A binder for this site on bacterial adenylyl-sulfate kinase has to cover a helical surface rich in leucine, isoleucine and alanine while accommodating the polar groups around it. Burying nonpolar side chains is favorable, but burying a polar group without a partner has a cost. All structures and binding outcomes here are computed, not measured.

Target sequence: MSAQEGFALWLTGIPASGKSSITRELVKQLHARHVSVVVLESDEMRKILTPAPTYSDEERSQFYRALVLIGALIIRNGVNVIFDATANKRAYRDQARQTINKFVEAYVICPQDICIQRDPKGIYAQAALKIATNVPGSQAAYEPPVNPELTLDGQALPSLEAARIVDNLKQLLYI

Starting binder: DDDDDDDDDDLKELLFEYLEEYFGEESAEKALDYLKKALKKKKKDGDLDDDQIAFLDQFKRRYRRYVRRRRRRRR

Predicted starting complex, target first:
Amino acid sequence: MSAQEGFALWLTGIPASGKSSITRELVKQLHARHVSVVVLESDEMRKILTPAPTYSDEERSQFYRALVLIGALIIRNGVNVIFDATANKRAYRDQARQTINKFVEAYVICPQDICIQRDPKGIYAQAALKIATNVPGSQAAYEPPVNPELTLDGQALPSLEAARIVDNLKQLLYI
Amino acid sequence: DDDDDDDDDDLKELLFEYLEEYFGEESAEKALDYLKKALKKKKKDGDLDDDQIAFLDQFKRRYRRYVRRRRRRRR
């Protein structure tokens, strides 16, 4: 039997919107269904590809194109991929949509004030420090998806939101 | 699928060219090692077959072979 291409799921949303919590639950639920996935998480991949990051538009563009090419190659070999990355510009995520046949974009919605309160990685606190010290900002505007396959509630229970993703993948016959 | 999938070879070459040009050989090898480690964990959990793991076990060697071929064509 010939290998089938895997699917890609891109979880996007502003920092601290709940993407990683939903990803962890989704991996558990997919594993229970014997669906193999690789998570490509931007923070981990940045440690490898851009260990001294500038976060310029050019660097981000180069980084996300590499991430998409890596994911696409994994998918062509029959392994599913979850992109866990804000990837602030639509163009970065749209590259994956254009390259990968079985593609789902899930937009995790969380009000910014809630995300700032959570701030588990200290991203908003570091940005505030840069503003307070007059360091030119590394803050890039976030561009929400136009037509995501799913919108998710970053304030809801992650297991329930992961179940919604599983249901969508089943409806699309990707699993 | 056959062993000589032209689309898969084109994607590998594109990835290798991109990683070398923008991140360098060392970062490219580290990224490939990271992916191998992640898939090794999935194999240990029973999630992947041997062919899927073999794909990534060979990836670093294929990258080095690609670099050698590219350098010979330039000479």
């Amino acid at each position: 039997m010939s290998a089938q291409e895997g699917f890609a799921l891109w979880l996007t949303g502003i920092p601290a919107s709940g993407k990683s919590s939903i990803t962890r639950e989704l991996v558990k639920q997919l594993h229970a269904r014997h669906v193999s996935v690789v998570v490509l998480e931007s923070d981990e991949m940045r440690k490898i590809l851009t260990p001294a990051p500038t976060y310029s538009d050019e660097e981000r563009s180069q980084f996300y194109r590499a991430l998409v090419l890596i994911g696409a190659l994994i998918i062509r070999n029959g392994v599913n991929v979850i992109f866990d990355a804000t990837a602030n510009k639509r163009a970065y995520r749209d590259q994956a949509r254009q390259t990968i046949n079985k593609f789902v974009e899930a937009y995790v919605i969380c009000p910014q004030d809630i995300c700032i309160q959570r701030d588990p990685k200290g991203i908003y606190a570091q940005a505030a420090l840069k503003i307070a010290t007059n360091v030119p900002g590394s803050q890039a505007a976030y561009e929400p998806p136009v037509n995501p396959e799913l919108t998710l509630d970053g304030q809801a229970l992650p297991s329930l939101e992961a179940a919604r993703i599983v249901d969508n993948l089943k409806q699309l016959l990707y699993i | 699928d056959d062993d000589d999938d032209d689309d898969d070879d084109d994607l590998k070459e594109l990835l290798f060219e991109y990683l070398e040009e923008y991140f360098g050989e060392e970062s490219a090898e580290k990224a490939l090692d990271y992916l191998k480690k992640a898939l090794k964990k999935k194999k240990k959990d029973g999630d992947l077959d041997d062919d899927q793991i073999a794909f990534l076990d060979q990836f670093k060697r294929r990258y080095r072979r690609y670099v050698r071929r590219r350098r010979r064509r330039r000479r």

The binder has 75 residues and three helices. Every substitution is in the binder, and each round starts from the best design so far.

## Round 1: D45Q/D47F

Relative to the starting design, D45Q/D47F makes a better predicted binder. The binder's loop residue Asp47 hydrogen-bonds to target His31, whereas Phe47 rests against that histidine. Position 45, in helix 2, has no persistent contact before or after. Aromatic packing may help, as may removing two negative charges, but the effects cannot be separated. Both substitutions are carried forward.

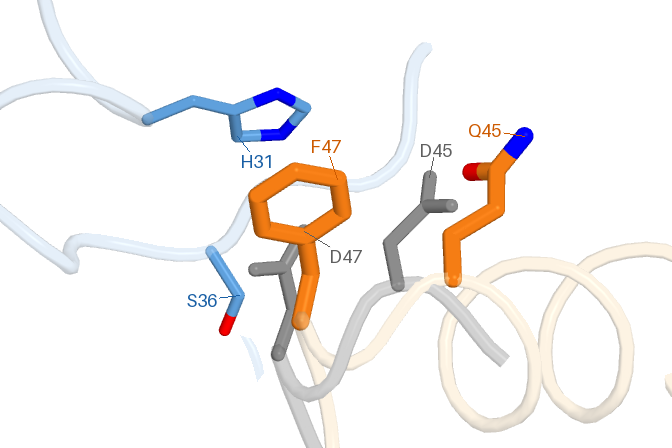
D47F and D45Q near target His31 and Ser36, with old side chains gray, new ones orange and target residues blue. Throughout, dashed lines are the polar contacts of just the one model drawn; the discussion ignores those that don't recur across predictions.

## Round 2: L35V/L39K

If L35V/L39K is made, the binder is predicted to bind far worse. In the binder's helix 2, Leu35 contacts target Ile74 and Leu39 contacts target Val38. The variant cannot be placed reliably, so its contacts are unknown. Shortening one leucine and replacing the other with a charged residue plausibly undermines this nonpolar patch. Both leucines stay.

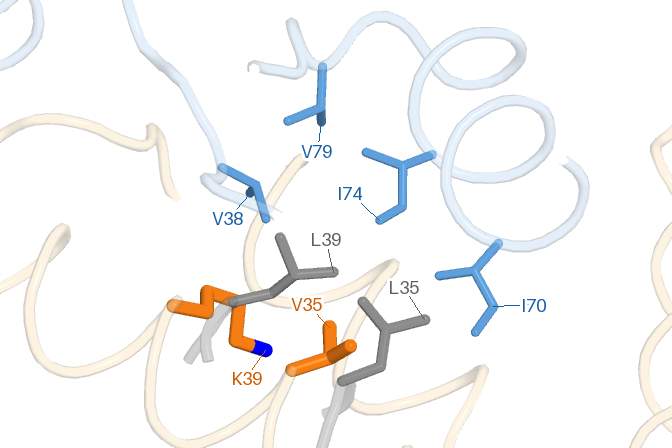
L35V and L39K with target Val38, Ile70, Ile74 and Val79.

## Round 3: A31G/F55Y

Carrying A31G/F55Y, the modelled complex appears much less stable than that of the best design so far. Binder residue 31, in helix 2, grazes target Ile48 and Leu49 either way, and Tyr55 in helix 3 meets target Asn77 as Phe55 does. These contacts do not explain the loss. Glycine may loosen the helix, or the added hydroxyl may be poorly accommodated. The pair is dropped.

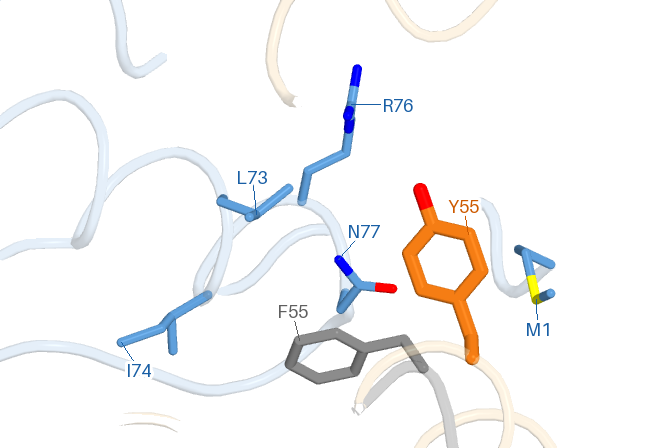
F55Y with target Leu73, Ile74, Arg76 and Asn77.

## Round 4: L11M/F59S

If L11M/F59S is introduced, the predicted verdict for binding is essentially no change. In the binder's helix 1, Met11 keeps the contacts of Leu11 with target Ala72, Leu73 and Arg76. In helix 3, Ser59 gives up the contact of Phe59 with target Leu73, but binder Phe55 now reaches Leu73 and Ile74, which may compensate. The existing design is retained.

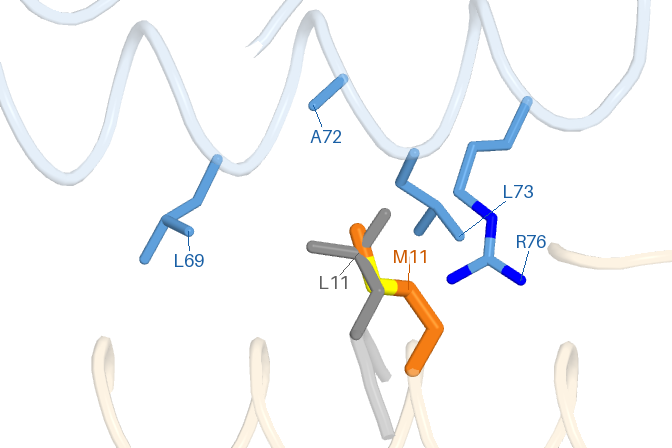
L11M with target Leu69, Ala72, Leu73 and Arg76.

## Round 5: Y18G/Q52W

Relative to the best design so far, Y18G/Q52W makes a far poorer predicted binder. Binder Tyr18, in helix 1, lies across target Gln62, Arg65, Ala66 and Leu69 and hydrogen-bonds to the Gln62 backbone. Binder Gln52, in helix 3, only brushes the target around Gly78. No dependable binding geometry emerges for the variant. Losing the broad ring is a likely cause, though the bulky tryptophan may also interfere. Neither is kept.

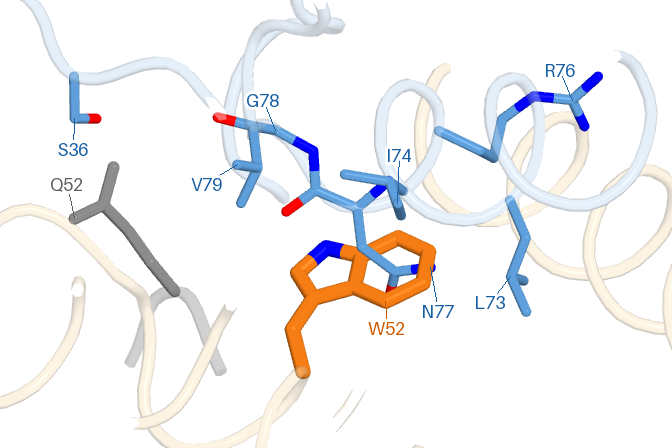
Q52W, with the variant laid onto the earlier design's pose, near target Ser36, Asn77, Gly78 and Val79.

## Round 6: L35M/F47H/F55N

With L35M/F47H/F55N, the binder is expected to bind worse. Binder residue 35 shifts from target Ile74 to Ile70, residue 47 moves from target His31 to Ser36, and Asn55 remains against target Asn77. Exchanging two phenyl rings for smaller, more polar groups probably buries less nonpolar surface, although the methionine could contribute too. All three are discarded.

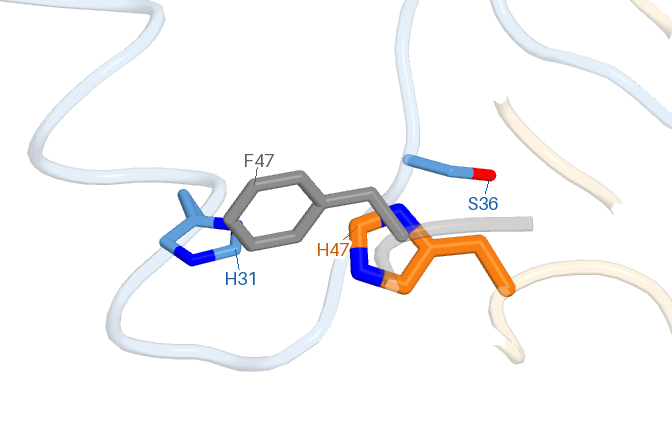
F47H with target His31 and Ser36.

## Round 7: L15F/F55H

Carrying L15F/F55H, the predicted complex appears much less stable. In the binder's helix 1, Phe15 keeps the contacts of Leu15 with target Leu69 and Ile70 and adds Leu73, which binder Lys12 no longer touches. Binder His55 only skims target Asn77, where Phe55 sits firmly. Crowding at 15 or poorer packing at 55 could be responsible, and the pair is set aside.

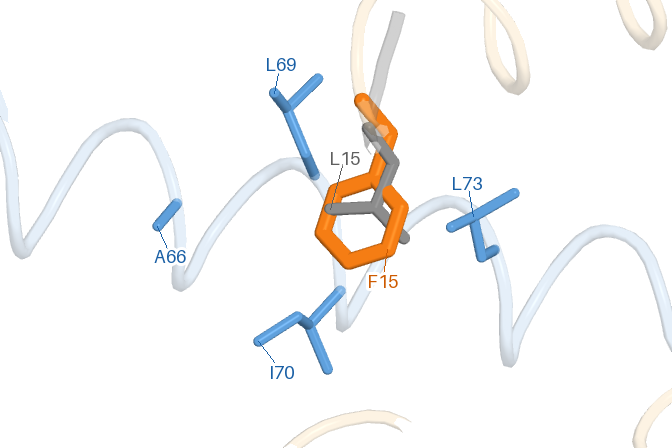
L15F with target Ala66, Leu69, Ile70 and Leu73.

## Round 8: A31N/F55M

If A31N/F55M is introduced, the predicted verdict is severe impairment. Binder Ala31 lies at the edge of target Ile48 and Leu49, and binder Phe55 against target Asn77, but the variant's placement is too uncertain to show new contacts. Asparagine is polar and a weaker helix former than alanine, while methionine lacks a rigid, flat face. Either could matter, and neither is adopted.

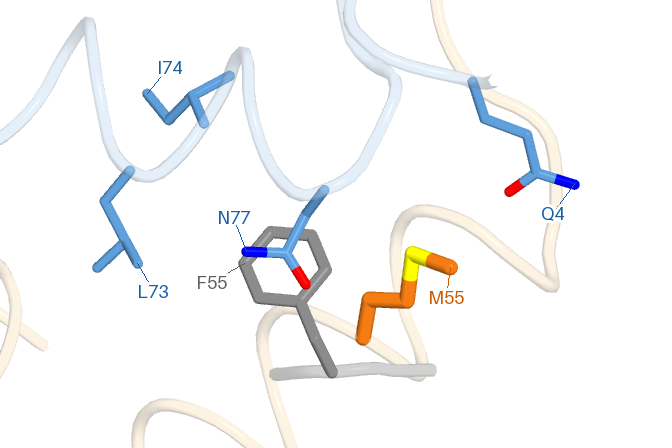
F55M with target Gln4, Leu73, Ile74 and Asn77.

## Round 9: D1I/L11I/L39V

Relative to the best design so far, D1I/L11I/L39V makes a much poorer predicted binder. The binder's N-terminal residue loses target Met1, and Val39 loses the contact of Leu39 with target Val38. Binder Ile11 keeps the same partners as leucine. A new salt bridge joins binder Asp9 to target Arg76, while binder Tyr18 loses its hydrogen bond. Beta-branched side chains at 11 and 39 may suit these helices less well than leucine. The set is dropped.

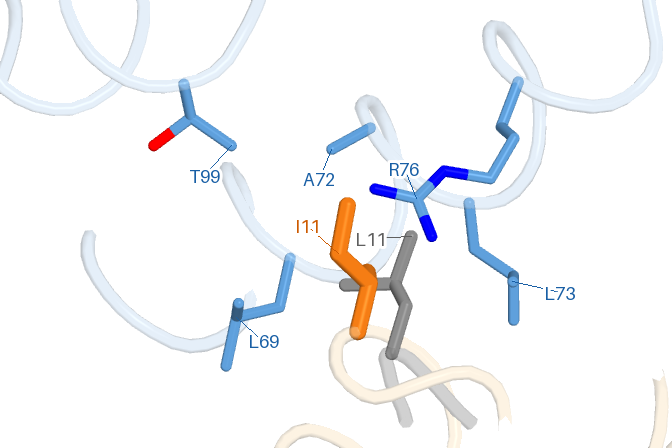
L11I with target Leu69, Ala72, Leu73 and Arg76.

## Round 10: S27R/K42V

If S27R/K42V is made, the binder is predicted to bind better. In the binder's helix 2, Ser27 hardly reaches the target, whereas Arg27 lies along target Leu49 and Pro51 and hydrogen-bonds to the Leu49 backbone. Binder Val42 trades the hydrogen bond from Lys42 to the target's Val37 backbone for nonpolar contact with Val38. Binder Leu19 and Ala31 also engage target Leu49, and binder Gln45 bonds to target His31. Fuller coverage of Leu49 plausibly helps. Both substitutions are carried forward.

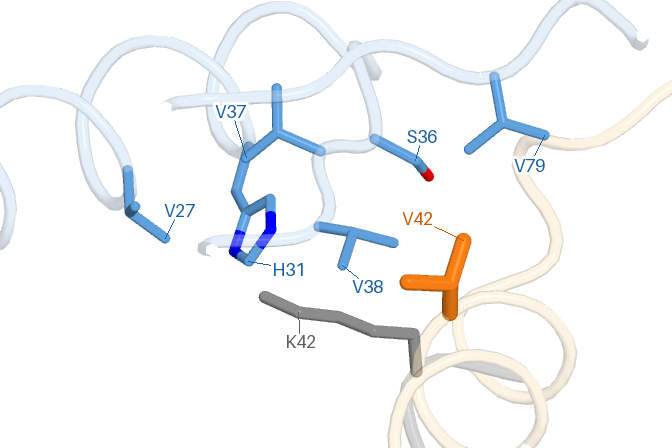
K42V with target His31, Ser36, Val37, Val38 and Val79.

## Round 11: Y34D/F55Y

Carrying Y34D/F55Y, the modelled complex appears far less stable. Binder Tyr34, in helix 2, covers target Met45 and Ile48, and binder Phe55 now touches target Leu73 and Asn77. The variant has no trustworthy bound arrangement. Aspartate would put a negative charge beside nonpolar residues and near target Glu44, but F55Y also features in the large predicted loss of round 3. Neither is kept.

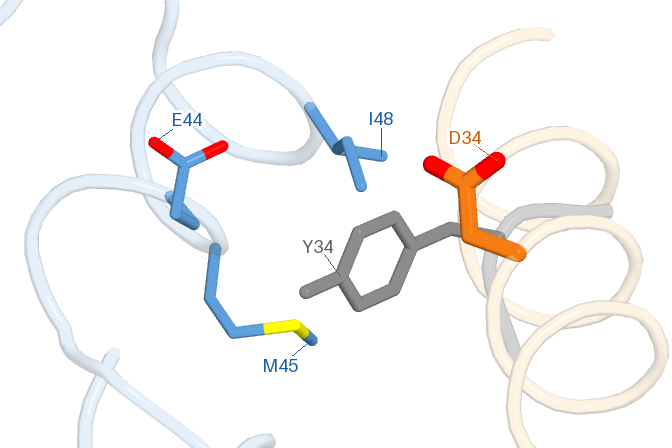
Y34D with target Glu44, Met45 and Ile48.

## Round 12: Y18A/Y34L

If Y18A/Y34L is introduced, the predicted verdict is impairment. Binder Ala18 retains only a faint touch on target Leu69, giving up the tyrosine's broad contact and hydrogen bond. Binder Leu34 still covers target Met45 and Ile48 and adds Glu44. The contacts therefore suggest position 18 as the main cost. Both tyrosines stay.

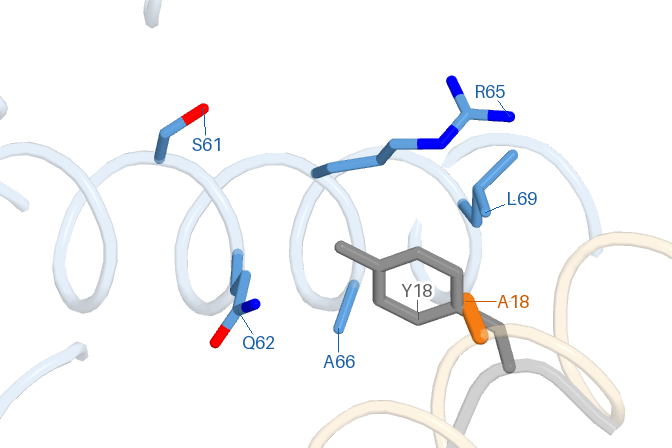
Y18A with target Gln62, Arg65, Ala66 and Leu69.

## Round 13: F47Y/R69E

Relative to the best design so far, F47Y/R69E makes a better predicted binder. Binder Phe47 touches target His31, His34 and Ser36. Tyr47 keeps both histidines and adds a hydrogen bond to His31, so a ring with a polar tip seems to suit this rim. Binder residue 69, in helix 3, makes no lasting contact in either form, though its charge reversal could act indirectly. Both are carried forward.

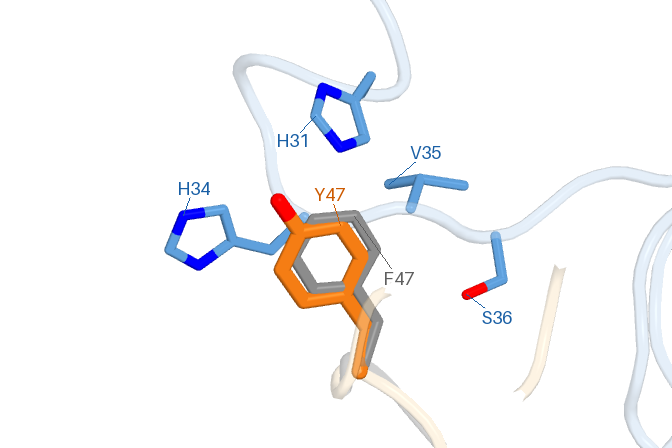
F47Y with target His31, His34, Val35 and Ser36.

## Round 14: K12V/D49N/Q52R

With K12V/D49N/Q52R, the binder is expected to bind worse. Binder Val12 touches target Leu73 as Lys12 does, and the binder's loop residue 49 stays out of steady contact. Binder Gln52 hydrogen-bonds to the target's Gly78 backbone. Arg52 instead bonds to the backbone of target Gln4 and touches Ala3, Asn77 and Gly78. The lost Gly78 bond may matter, as may valine's weak helix preference. The set is discarded.

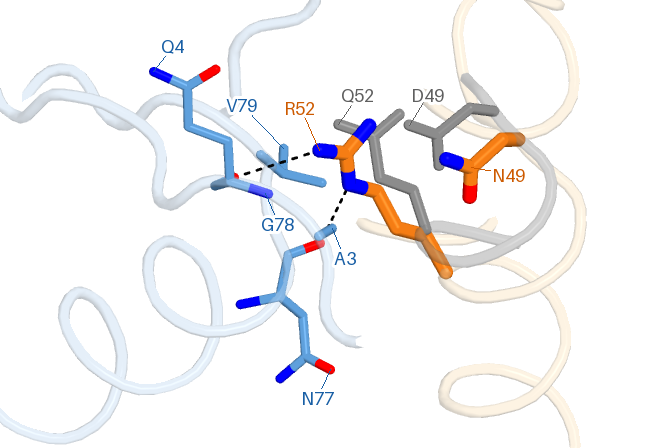
Q52R and D49N with target Ala3, Gln4, Asn77 and Gly78.

## Round 15: Y47F/Q52R

Carrying Y47F/Q52R, the predicted complex appears less stable. Binder Phe47 still meets both target histidines and adds Ser36, but cannot hydrogen-bond to His31. Binder Arg52 loses the Gly78 bond and only grazes that target loop. Either missing bond could account for the decline, so Tyr47 and Gln52 remain.

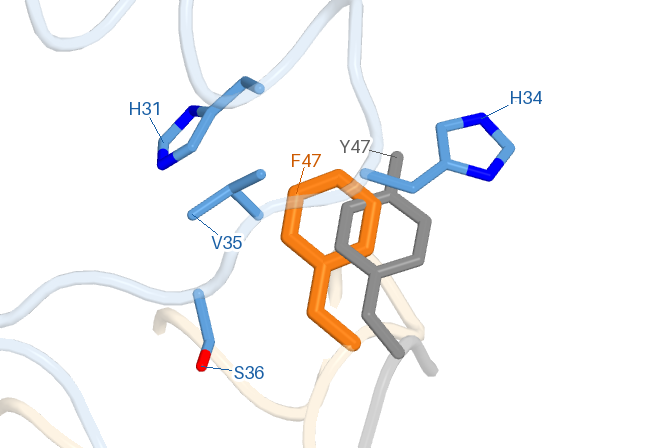
Y47F with target His31, His34, Val35 and Ser36.

## Round 16: L11F/K12R/F59M

If L11F/K12R/F59M is introduced, the predicted verdict is a large impairment. Binder Phe11 keeps the leucine's partners and adds target Leu69, which binder Leu14 loses. Binder Arg12 stays against target Leu73, while Met59 has a weaker hold on it than Phe59. Since round 4 tolerates serine at 59, crowding by Phe11 is a plausible cause, though untested alone. None is adopted.

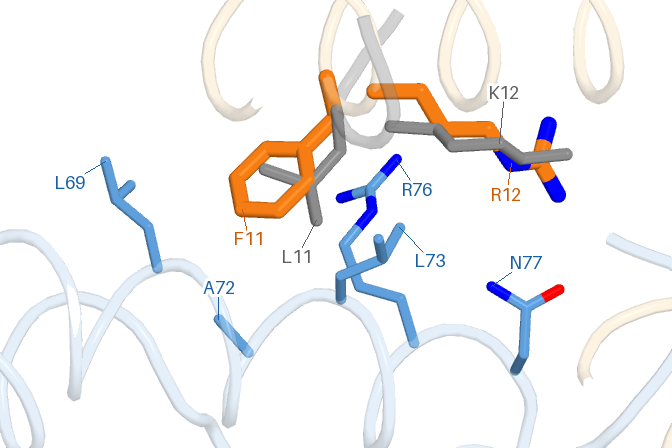
L11F and K12R with target Leu69, Ala72, Leu73 and Arg76.

## Round 17: D8V/Q52R

Relative to the best design so far, D8V/Q52R makes a poorer predicted binder. In the binder's helix 1, Val8 rests against target Arg76, which Asp8 only brushes, but removes a potentially favorable negative charge. Binder Arg52 touches target Ala3, Asn77 and Gly78, bonding to the backbone of Asn77 instead of Gly78. Its differing contacts across variants suggest that arginine has no settled fit here. The pair is dropped.

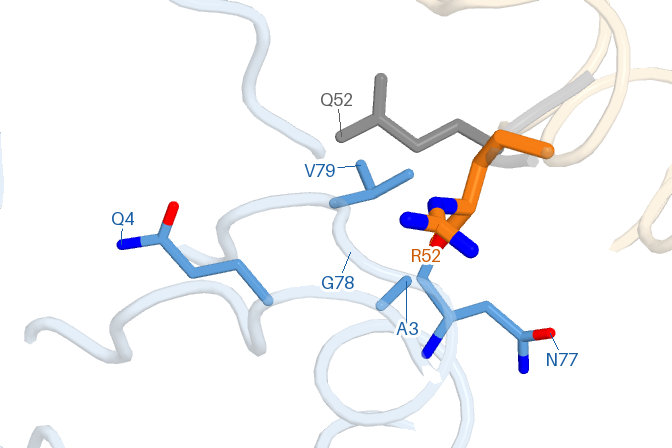
Q52R with target Ala3, Gln4, Asn77 and Gly78.

## Round 18: Y18F/Y34F/L56V

If Y18F/Y34F/L56V is made, the binder is predicted to bind better. Binder Phe18 keeps the tyrosine's packing across target Gln62, Arg65, Ala66 and Leu69 without its hydrogen bond. Binder Phe34 still covers target Met45 and Ile48, and touches Glu44 instead of bonding to it. In the binder's helix 3, Val56 loses a marginal contact with target Val79. The rings appear to matter more than their hydroxyls, which may be costly to remove from water. All three are kept, with no way to apportion credit.

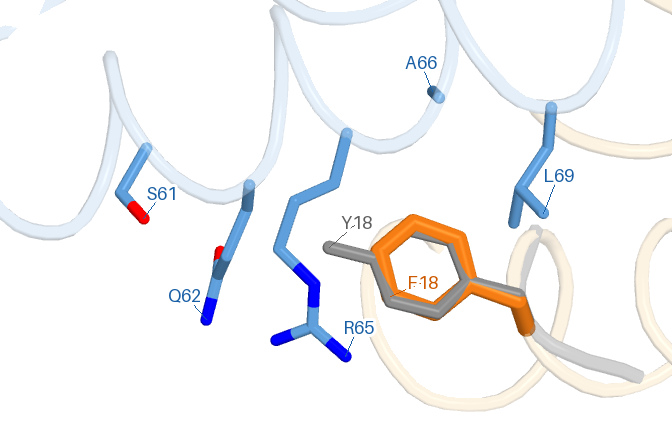
Y18F with target Gln62, Arg65, Ala66 and Leu69.

## The resulting design

The best design overall comes from round 18 and carries Y18F/S27R/Y34F/K42V/D45Q/D47Y/L56V/R69E. It is predicted to bind far better than the start, with a confidently modelled interface.

Final binder: DDDDDDDDDDLKELLFEFLEEYFGEERAEKALDFLKKALKKVKKQGYLDDDQIAFVDQFKRRYRRYVRERRRRRR

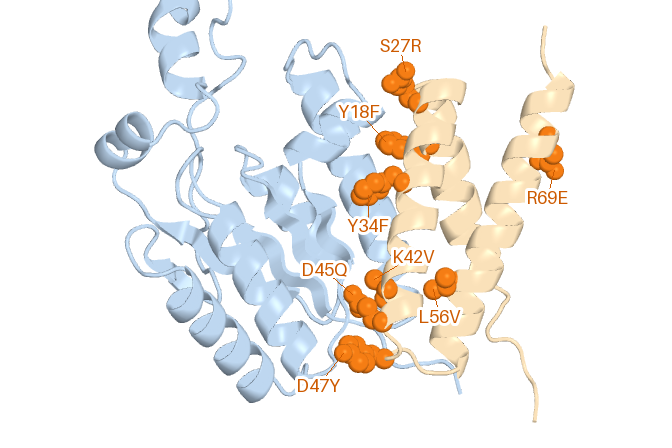
The whole final complex, with the target pale blue, the binder pale orange and side chains that differ from the start as orange spheres.

## What the target wants

The predictions favor a nonpolar center, although every round combines substitutions, so single-position preferences are inferences. Binder Leu11, Leu14, Leu15 and Phe18 follow the target helix from Gln62 to Arg76, and binder Leu35 and Phe55 cover target Ile70, Leu73 and Ile74. Binder Phe23 and Ala31 meet target Leu49, while binder Phe34 covers target Met45 and Ile48. Positions 18 and 34 suit aromatic rings and need no hydroxyl. Methionine at 11 and serine at 59 are tolerated together.

At the rim, the predictions favor side chains that can both pack and hydrogen-bond. In the final model, binder Arg27 bonds to the target's Ile48 backbone, Gln52 to its Gly78 backbone, and Gln45 to its His31 and Ser36. Binder Tyr47 rests against target His34, though its earlier bond to His31 is no longer seen.

The predictions argue against small residues at binder position 18, aspartate at 34, larger rings at 11 or 15, and arginine at 52. They also favor leaving binder Ala31, Leu35, Leu39 and especially Phe55 alone, since every variant replacing one of them is predicted to bind worse.